# Minibinder interface review: DNA polymerase III subunit beta

Target, bacterial DNA polymerase III subunit beta: MIELIKGNLDKIAALCRRFGVGRLEVFGSAAHGSFDPIRSDVDFLVEFLPGQAMGPWLGNYFDFKAALEELLNRRVDLVMPRAMKNPYFIAEVNRSRTQVYAA

Starting minibinder: SSKEELVERIKEFAKNNGFDVSEEEIEEVLEEVEEEEEDPRKIYFKALLKLIKKESEKVYKTKSPKSMKNEKLSTLYELTKESYEELKNQ

Computed backbone of the complex, before any changes:
């Protein structure tokens, strides 16, 4: 995984604890490939702890996403593993997915 | 003004997630949902489920091969659905 993530693991873990994230993984170029500073979002697989409420207006989800974007100074995409339906996309993600946090 | 607040929240949601939806479409969906719901939070989540589903159908038809749009929309749908169901069970 890229140095941007490695250099922020403690801060990312603090955000995961604050927002009730049970597992966070990075995939795509930030995990394994050449990271393109011009076009690269940071892509995460996210699993919230059982019973973690998203709160009014989905605030827990959006505030977590925004906090990651502020920390990393770039756009962040969040995907839940169970929301992936395309088996070819799943296989590609599985080749690069790398654990960043686990509760 | 509760309706005005919901319209603004849904507009913000749509903008932040790149939805192609007009204020008129948002108001139309809200009017449909408000016939069956009075709680502003239930109205919000149910309207989002309708709008996310509509956006997913557009993305599915275009089959954008390099986009994670389907996976991001499915993530939003699942989170919204779970939030709505939690409110129903209170």
């Amino acid at each position: 995984m890229i140095e941007l993530i490695k250099g922020n693991l403690d801060k990312i873990a603090a955000l995961c604890r604050r927002f009730g994230v049970g597992r966070l993984e990075v995939f795509g170029s930030a995990a394994h490939g050449s990271f393109d500073p011009i076009r690269s979002d940071v892509d995460f697989l996210v699993e919230f702890l059982p019973g973690q409420a998203m709160g009014p207006w989905l605030g827990n989800y959006f505030d977590f996403k925004a906090a990651l974007e502020e920390l990393l100074n770039r756009r962040v995409d969040l995907v839940m593993p169970r929301a992936m339906k395309n088996p070819y996309f799943i296989a590609e993600v599985n080749r690069s997915r790398t654990q960043v946090y686990a509760a | 003004s509760s309706k005005e607040e919901l319209v603004e929240r849904i507009k913000e949601f749509a903008k932040n997630n790149g939805f192609d939806v007009s204020e008129e479409e948002i108001e139309e969906v809200l009017e449909e949902v408000e016939e069956e719901e009075e709680d502003p939070r239930k109205i919000y989540f149910k309207a989002l489920l309708k709008l996310i589903k509509k956006e997913s159908e557009k993305v599915y038809k275009t089959k954008s091969p390099k986009s994670m749009k389907n996976e991001k929309l499915s993530t939003l749908y699942e989170l919204t659905k779970e939030s709505y169901e939690e409110l129903k069970n209170q």

All structures and outcomes here were computed, so each gain or loss is a prediction, not a measured affinity.

## The target's W57 loop and F89 patch

Modeling suggested that, with R9A, F45Y, L48M and S74T, the binder lost much of its affinity. Y45 traded a contact with target L58 for a hydrogen bond to the target's G55 backbone. M48 reached L58 instead, and T74 stayed against target A83. Binder positions 9 and 41 both left target W57, and uncovering that large ring may have been costly. The starting design remained the baseline.

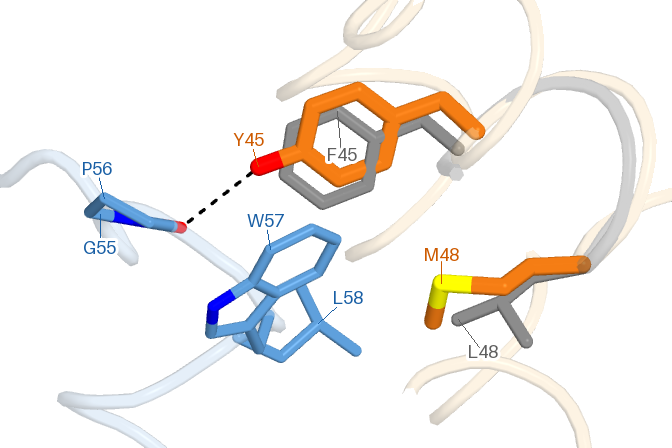
Binder F45Y and L48M near target G55, P56, W57 and L58, with old side chains gray, new ones orange and target residues blue. These views use one predicted model apiece and draw its polar contacts as dashes; the text follows the consensus of the predictions, so the two can differ.

With N17A, G18E, M68L and E71N, predicted affinity increased. E18 formed a salt bridge with target R75, where glycine had offered no side chain. A17 only grazed target F62, while L68 and N71 each made a narrower set of contacts that still included target F89. The new charge pair was a plausible contributor, though it was not isolated. This mutant became the baseline.

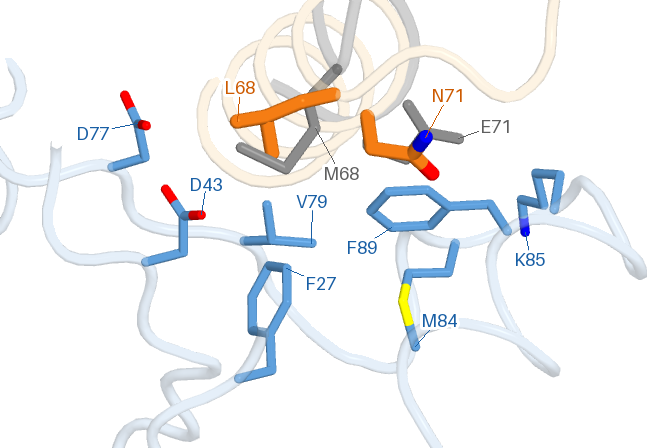
Binder M68L and E71N near target F27, D77, V79, M84 and F89.

The predicted effect of R9H, I10V, N16K and E78I was stronger binding. Binder E78 had lain against target A83 alone, whereas I78 also covered M80 and R82, suggesting that a nonpolar side chain suited this patch. H9 and K16 kept their predecessors' contacts with target W57 and F62, respectively, and V10 stayed off the interface. All four mutations were carried into the baseline.

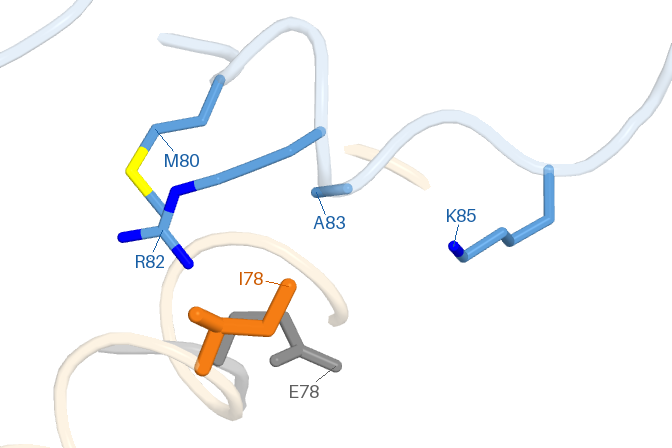
Binder E78I near target M80, R82 and A83.

## Around the target's Y61 and M80

The prediction for F45V, L48V, L76K and T80H was a large loss. Binder F45 had rested on target P56 and L58, but neither smaller valine reached the target. K76 shifted from target Y61 to F62, bringing a charge to an aromatic surface. H80 gained contact with target L58, which apparently did not compensate.

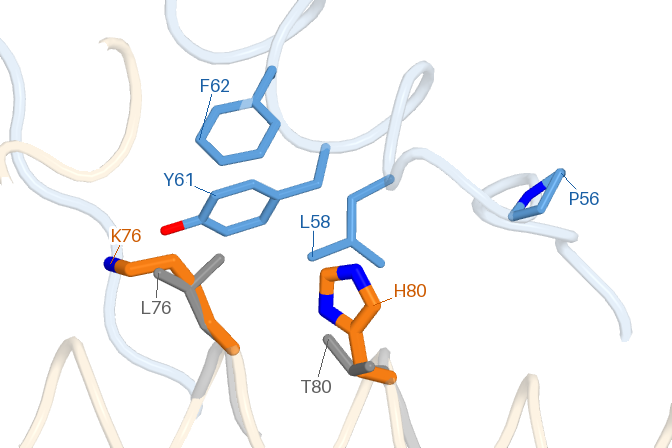
Binder L76K and T80H near target P56, L58, Y61 and F62.

The S67K, N71L, L79M and E82R mutant was a worse binder than the baseline in the model. K67 met target F89 and L71 added target M84, but M79 lost target M80. E82R removed the salt bridge to target R82 by putting a positive charge on both partners. The two losses probably outweighed the added contacts.

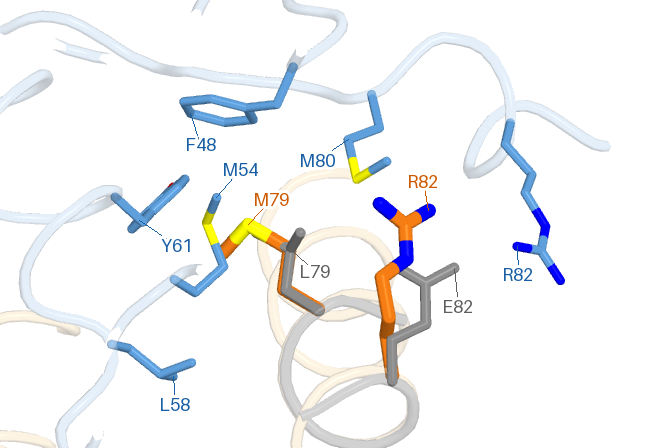
Binder L79M and E82R near target M54, Y61, M80 and R82.

Upon L6M, Y44W, S67W and T75V, modeled affinity fell sharply. Valine resembles threonine in shape but lacks its hydroxyl, so V75 stayed against target V79 and M80 without the hydrogen bond to the M80 backbone. M6 and W44 both left target W57. Either loss could have offset W67's new contacts with target N86 and F89.

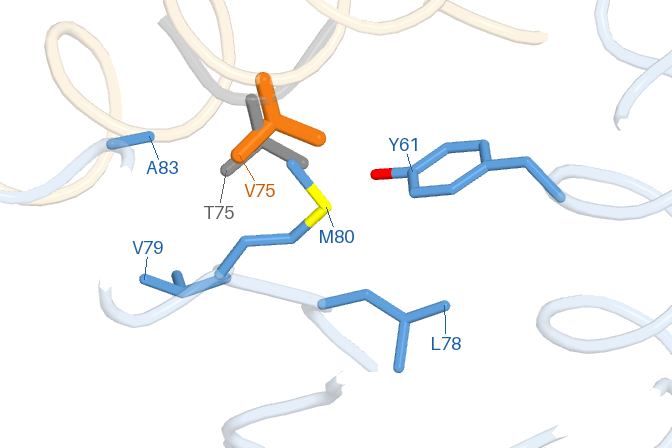
Binder T75V near target Y61, V79 and M80.

For L48R, S67A, N71D and I78V, predicted affinity dropped far below the baseline. R48 and D71 gained hydrogen bonds to the target backbone at P56 and K85, and A67 met target F89. However, the shorter V78 lost target R82, and binder F13 and F45 both left target L58. The new polar bonds seemed a poor exchange for that packing.

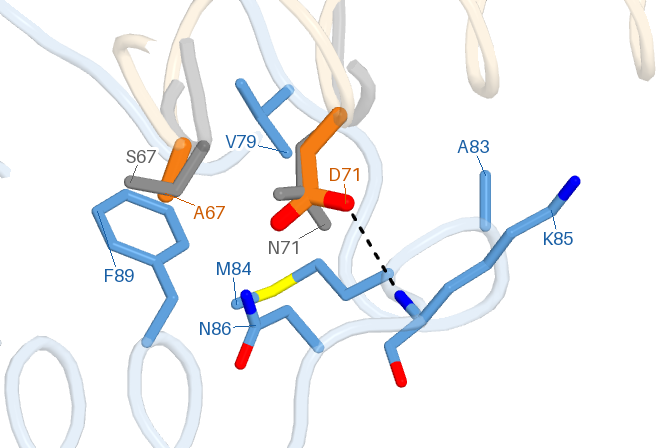
Binder N71D and S67A near target V79, M84, K85 and F89.

## The target's R75, F62 and their neighbors

E18Y, F45S, N71V and E86V were expected to weaken binding. Y18 lay against target R75 but could not form a salt bridge, and S45 lost target P56 and L58. V71 spread onto target A83 and M84, while V86 made no lasting contact. The wider coverage at binder position 71 apparently could not replace the missing charge and ring.

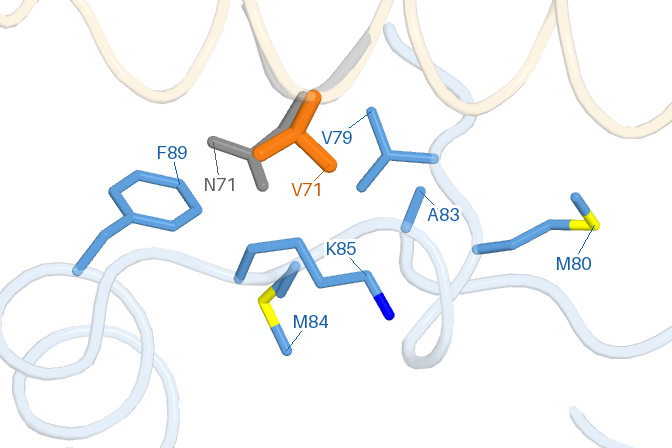
Binder N71V near target V79, A83, M84 and F89.

The computed result for K16V, A17I, E18Y and T75F was a heavy loss. F75 added target Y61 and L78 but gave up the backbone hydrogen bond, and binder N71, K72 and I78 each shed a contact, perhaps displaced by the ring. V16 added target K65, while I17 left target F62. Y18 hydrogen-bonded to target R75 in place of the salt bridge.

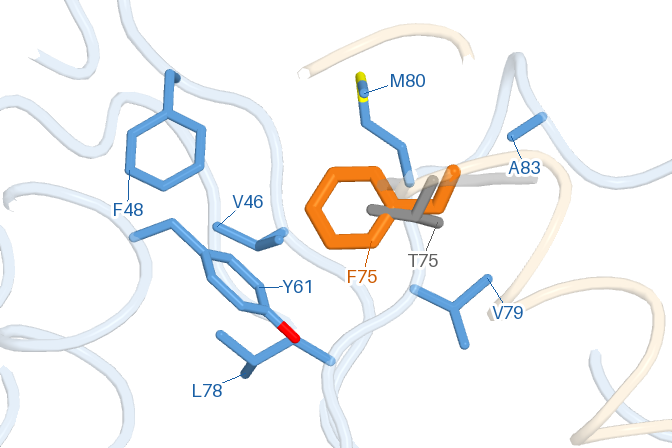
Binder T75F near target Y61, L78, V79 and M80.

The L6I, K16E, Y44W and F45M mutant was predicted to bind far worse. E16 gained a salt bridge with target K65 and a hydrogen bond to target Y61, and I6 and W44 both held target W57. Yet binder E18 lost its salt bridge and M45 came away from the target. Those losses may have masked any benefit from E16.

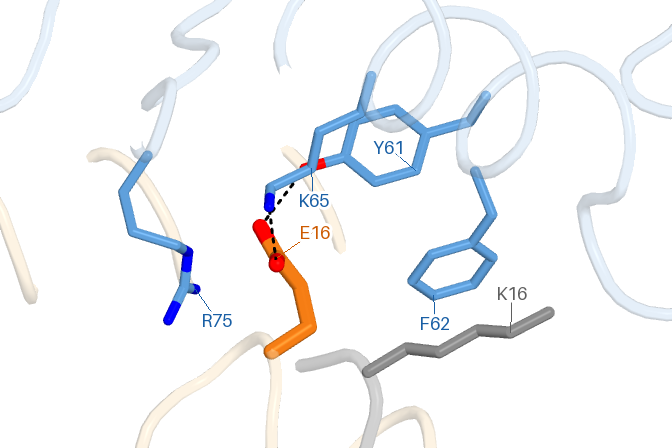
Binder K16E near target Y61, F62, K65 and R75.

## Along the binder's fourth helix

Modeling suggested that S67D, L79H, T80K and E82Q cost much of the affinity. No reliable docked arrangement emerged, so the new contacts were unknown. Binder L79 had sat among target M54, Y61 and M80, where a more polar histidine might fit poorly, and glutamine lacked the charge to pair with target R82.

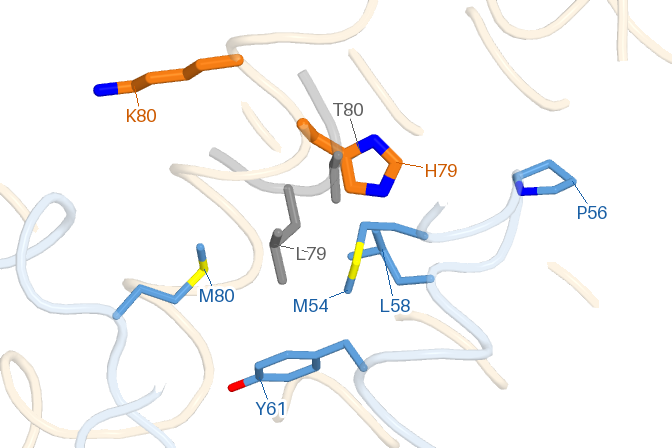
Binder L79H and T80K near target M54, L58, Y61 and M80.

With N71M, T75F, I78Q and T80W, predicted affinity decreased steeply. This complex was also too uncertain to read contacts from. The mutations removed the binder's hydroxyl beside target M80, made position 78 polar and added two bulky rings, so crowding was one possible cause.

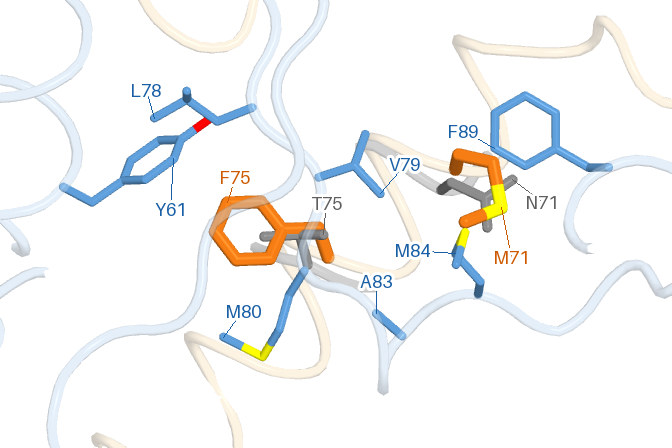
Binder T75F and N71M near target Y61, V79, M80 and F89.

The predicted effect of L68R, S74N, I78F and L79Y was weaker binding. R68 exchanged target F27 and D77 for a salt bridge with target E92, N74 bonded to the target's A83 backbone, and Y79 added target F48. F78, however, kept only target M80, and binder E82 lost its salt bridge. The larger rings may have disturbed the fit beside target R82.

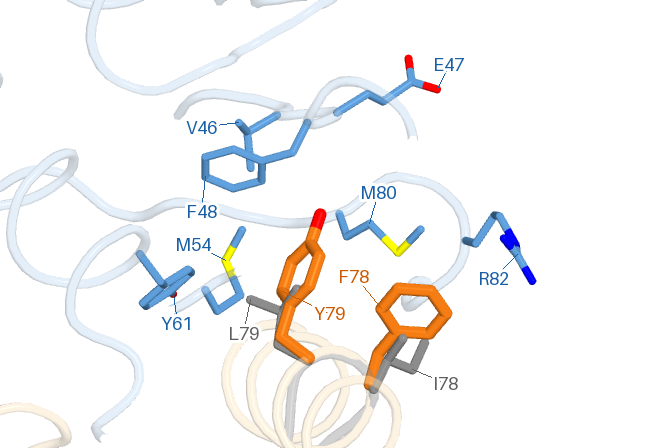
Binder L79Y and I78F near target F48, M54, Y61, M80 and R82.

The prediction for L6E, S74N, L79M and E82Y was a loss. E6 only brushed target W57, M79 again missed target M80, and Y82 left target R82 without its acidic partner. New hydrogen bonds from binder N74 to the target's A83 backbone and from H9 to target W57 seemingly did not cover these deficits.

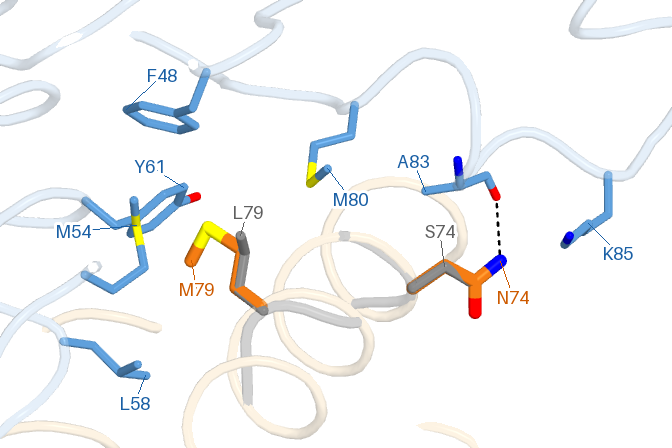
Binder L79M and S74N near target M54, Y61, M80 and A83.

## The target's D77 strand and the adjoining surface

The A17M, Y44T, F45V and K72R mutant was a much worse binder in the model. R72 kept the salt bridge to target D77 but brought its charge close to target R75, a likely source of repulsion. M17 and T44 held target F62 and W57, respectively, while V45 again fell short of the target.

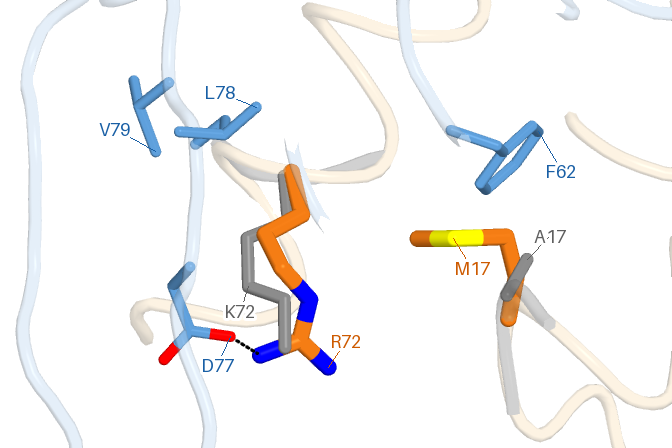
Binder K72R and A17M near target F62, D77 and V79.

Upon F45L, I78Y, L79D and E86D, modeled affinity fell a long way. D79 kept target M80 but lost M54 and Y61, probably because a carboxylate suited that nonpolar site badly. L45 held target L58 without P56, and D86 made no stable contact. Y78 retained isoleucine's contacts and added a hydrogen bond to target R82, so it was a less obvious culprit.

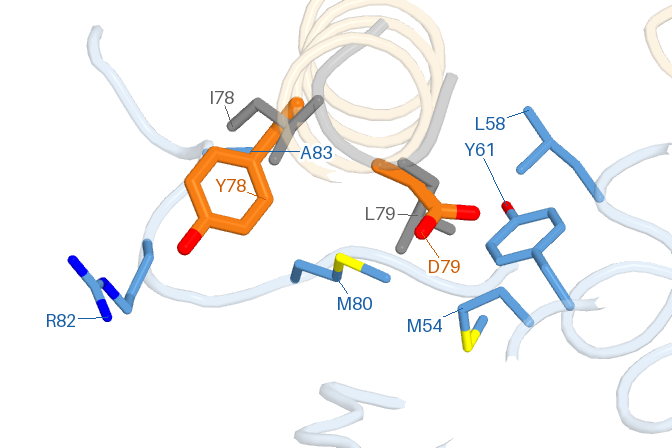
Binder I78Y and L79D near target M54, Y61, M80 and R82.

For E18W, F45L, K72V and L76Y, predicted affinity decreased. W18 and V72 still touched target R75 and D77, respectively, but both salt bridges were gone, and L45 hardly reached target L58. Y76 spanned target Y61 and F62, yet the extra aromatic contact apparently could not replace the charge pairs.

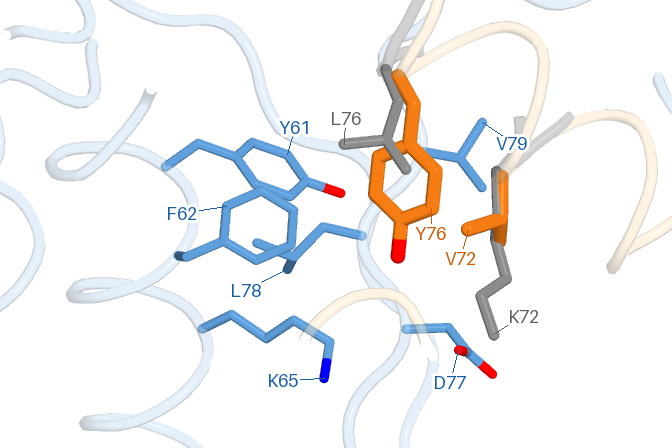
Binder K72V and L76Y near target Y61, F62 and D77.

F13H, K72E, L79N and E82D were expected to weaken binding greatly. E72 faced target D77 with a like charge, and N79 kept only target M54, both plausible penalties. H13 lost target L58 while bonding to the target's W57 backbone. D82 preserved the salt bridge to target R82, although neighboring binder I78 left target M80.

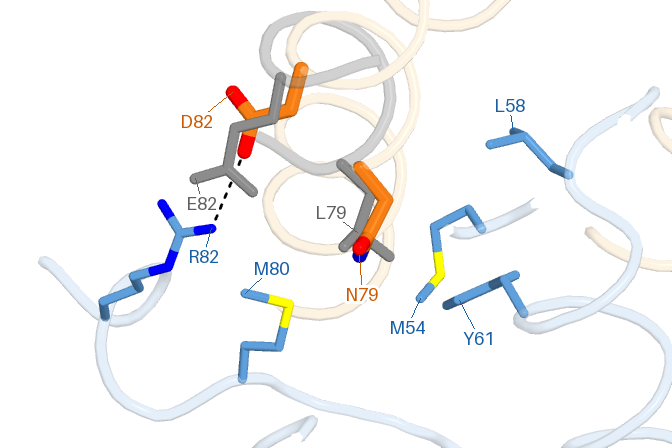
Binder L79N and E82D near target M54, Y61, M80 and R82.

## The whole interface

The best design carried R9H, I10V, N16K, N17A, G18E, M68L, E71N and E78I. It was predicted to bind better than the start, with a confidently modeled interface.

Final minibinder: SSKEELVEHVKEFAKKAEFDVSEEEIEEVLEEVEEEEEDPRKIYFKALLKLIKKESEKVYKTKSPKSLKNNKLSTLYILTKESYEELKNQ

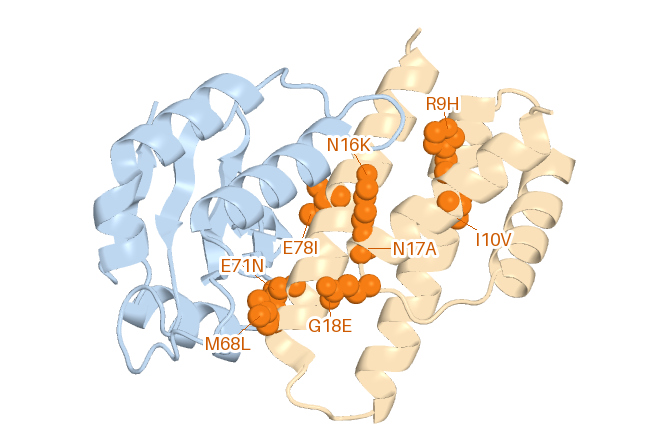
The final complex, with the target pale blue, the binder pale orange and side chains that differ from the start as orange spheres.

Because mutations always came in groups, the preferences at single positions remained inferences. The predictions favored a mostly nonpolar center, with binder L79 among target M54, Y61 and M80, L76 against target Y61, and I78 across target M80, R82 and A83. Binder T75 supplied a small side chain able to hydrogen-bond to the target's M80 backbone, and every mutant that replaced it fared far worse.

Around that center, the predictions favored binder F45 on target P56 and L58, F13 on target L58 and F62, and L6, H9 and Y44 covering target W57. Binder L68 and N71 covered target F89. Three charge pairs completed the interface: binder E18 with target R75, K72 with target D77, and E82 with target R82.

The modeling argued against shrinking F45, making position 79 polar, removing the hydroxyl at 75, and neutralizing or reversing the binder's paired charges. Extra contacts elsewhere did not rescue any mutant that gave up these features.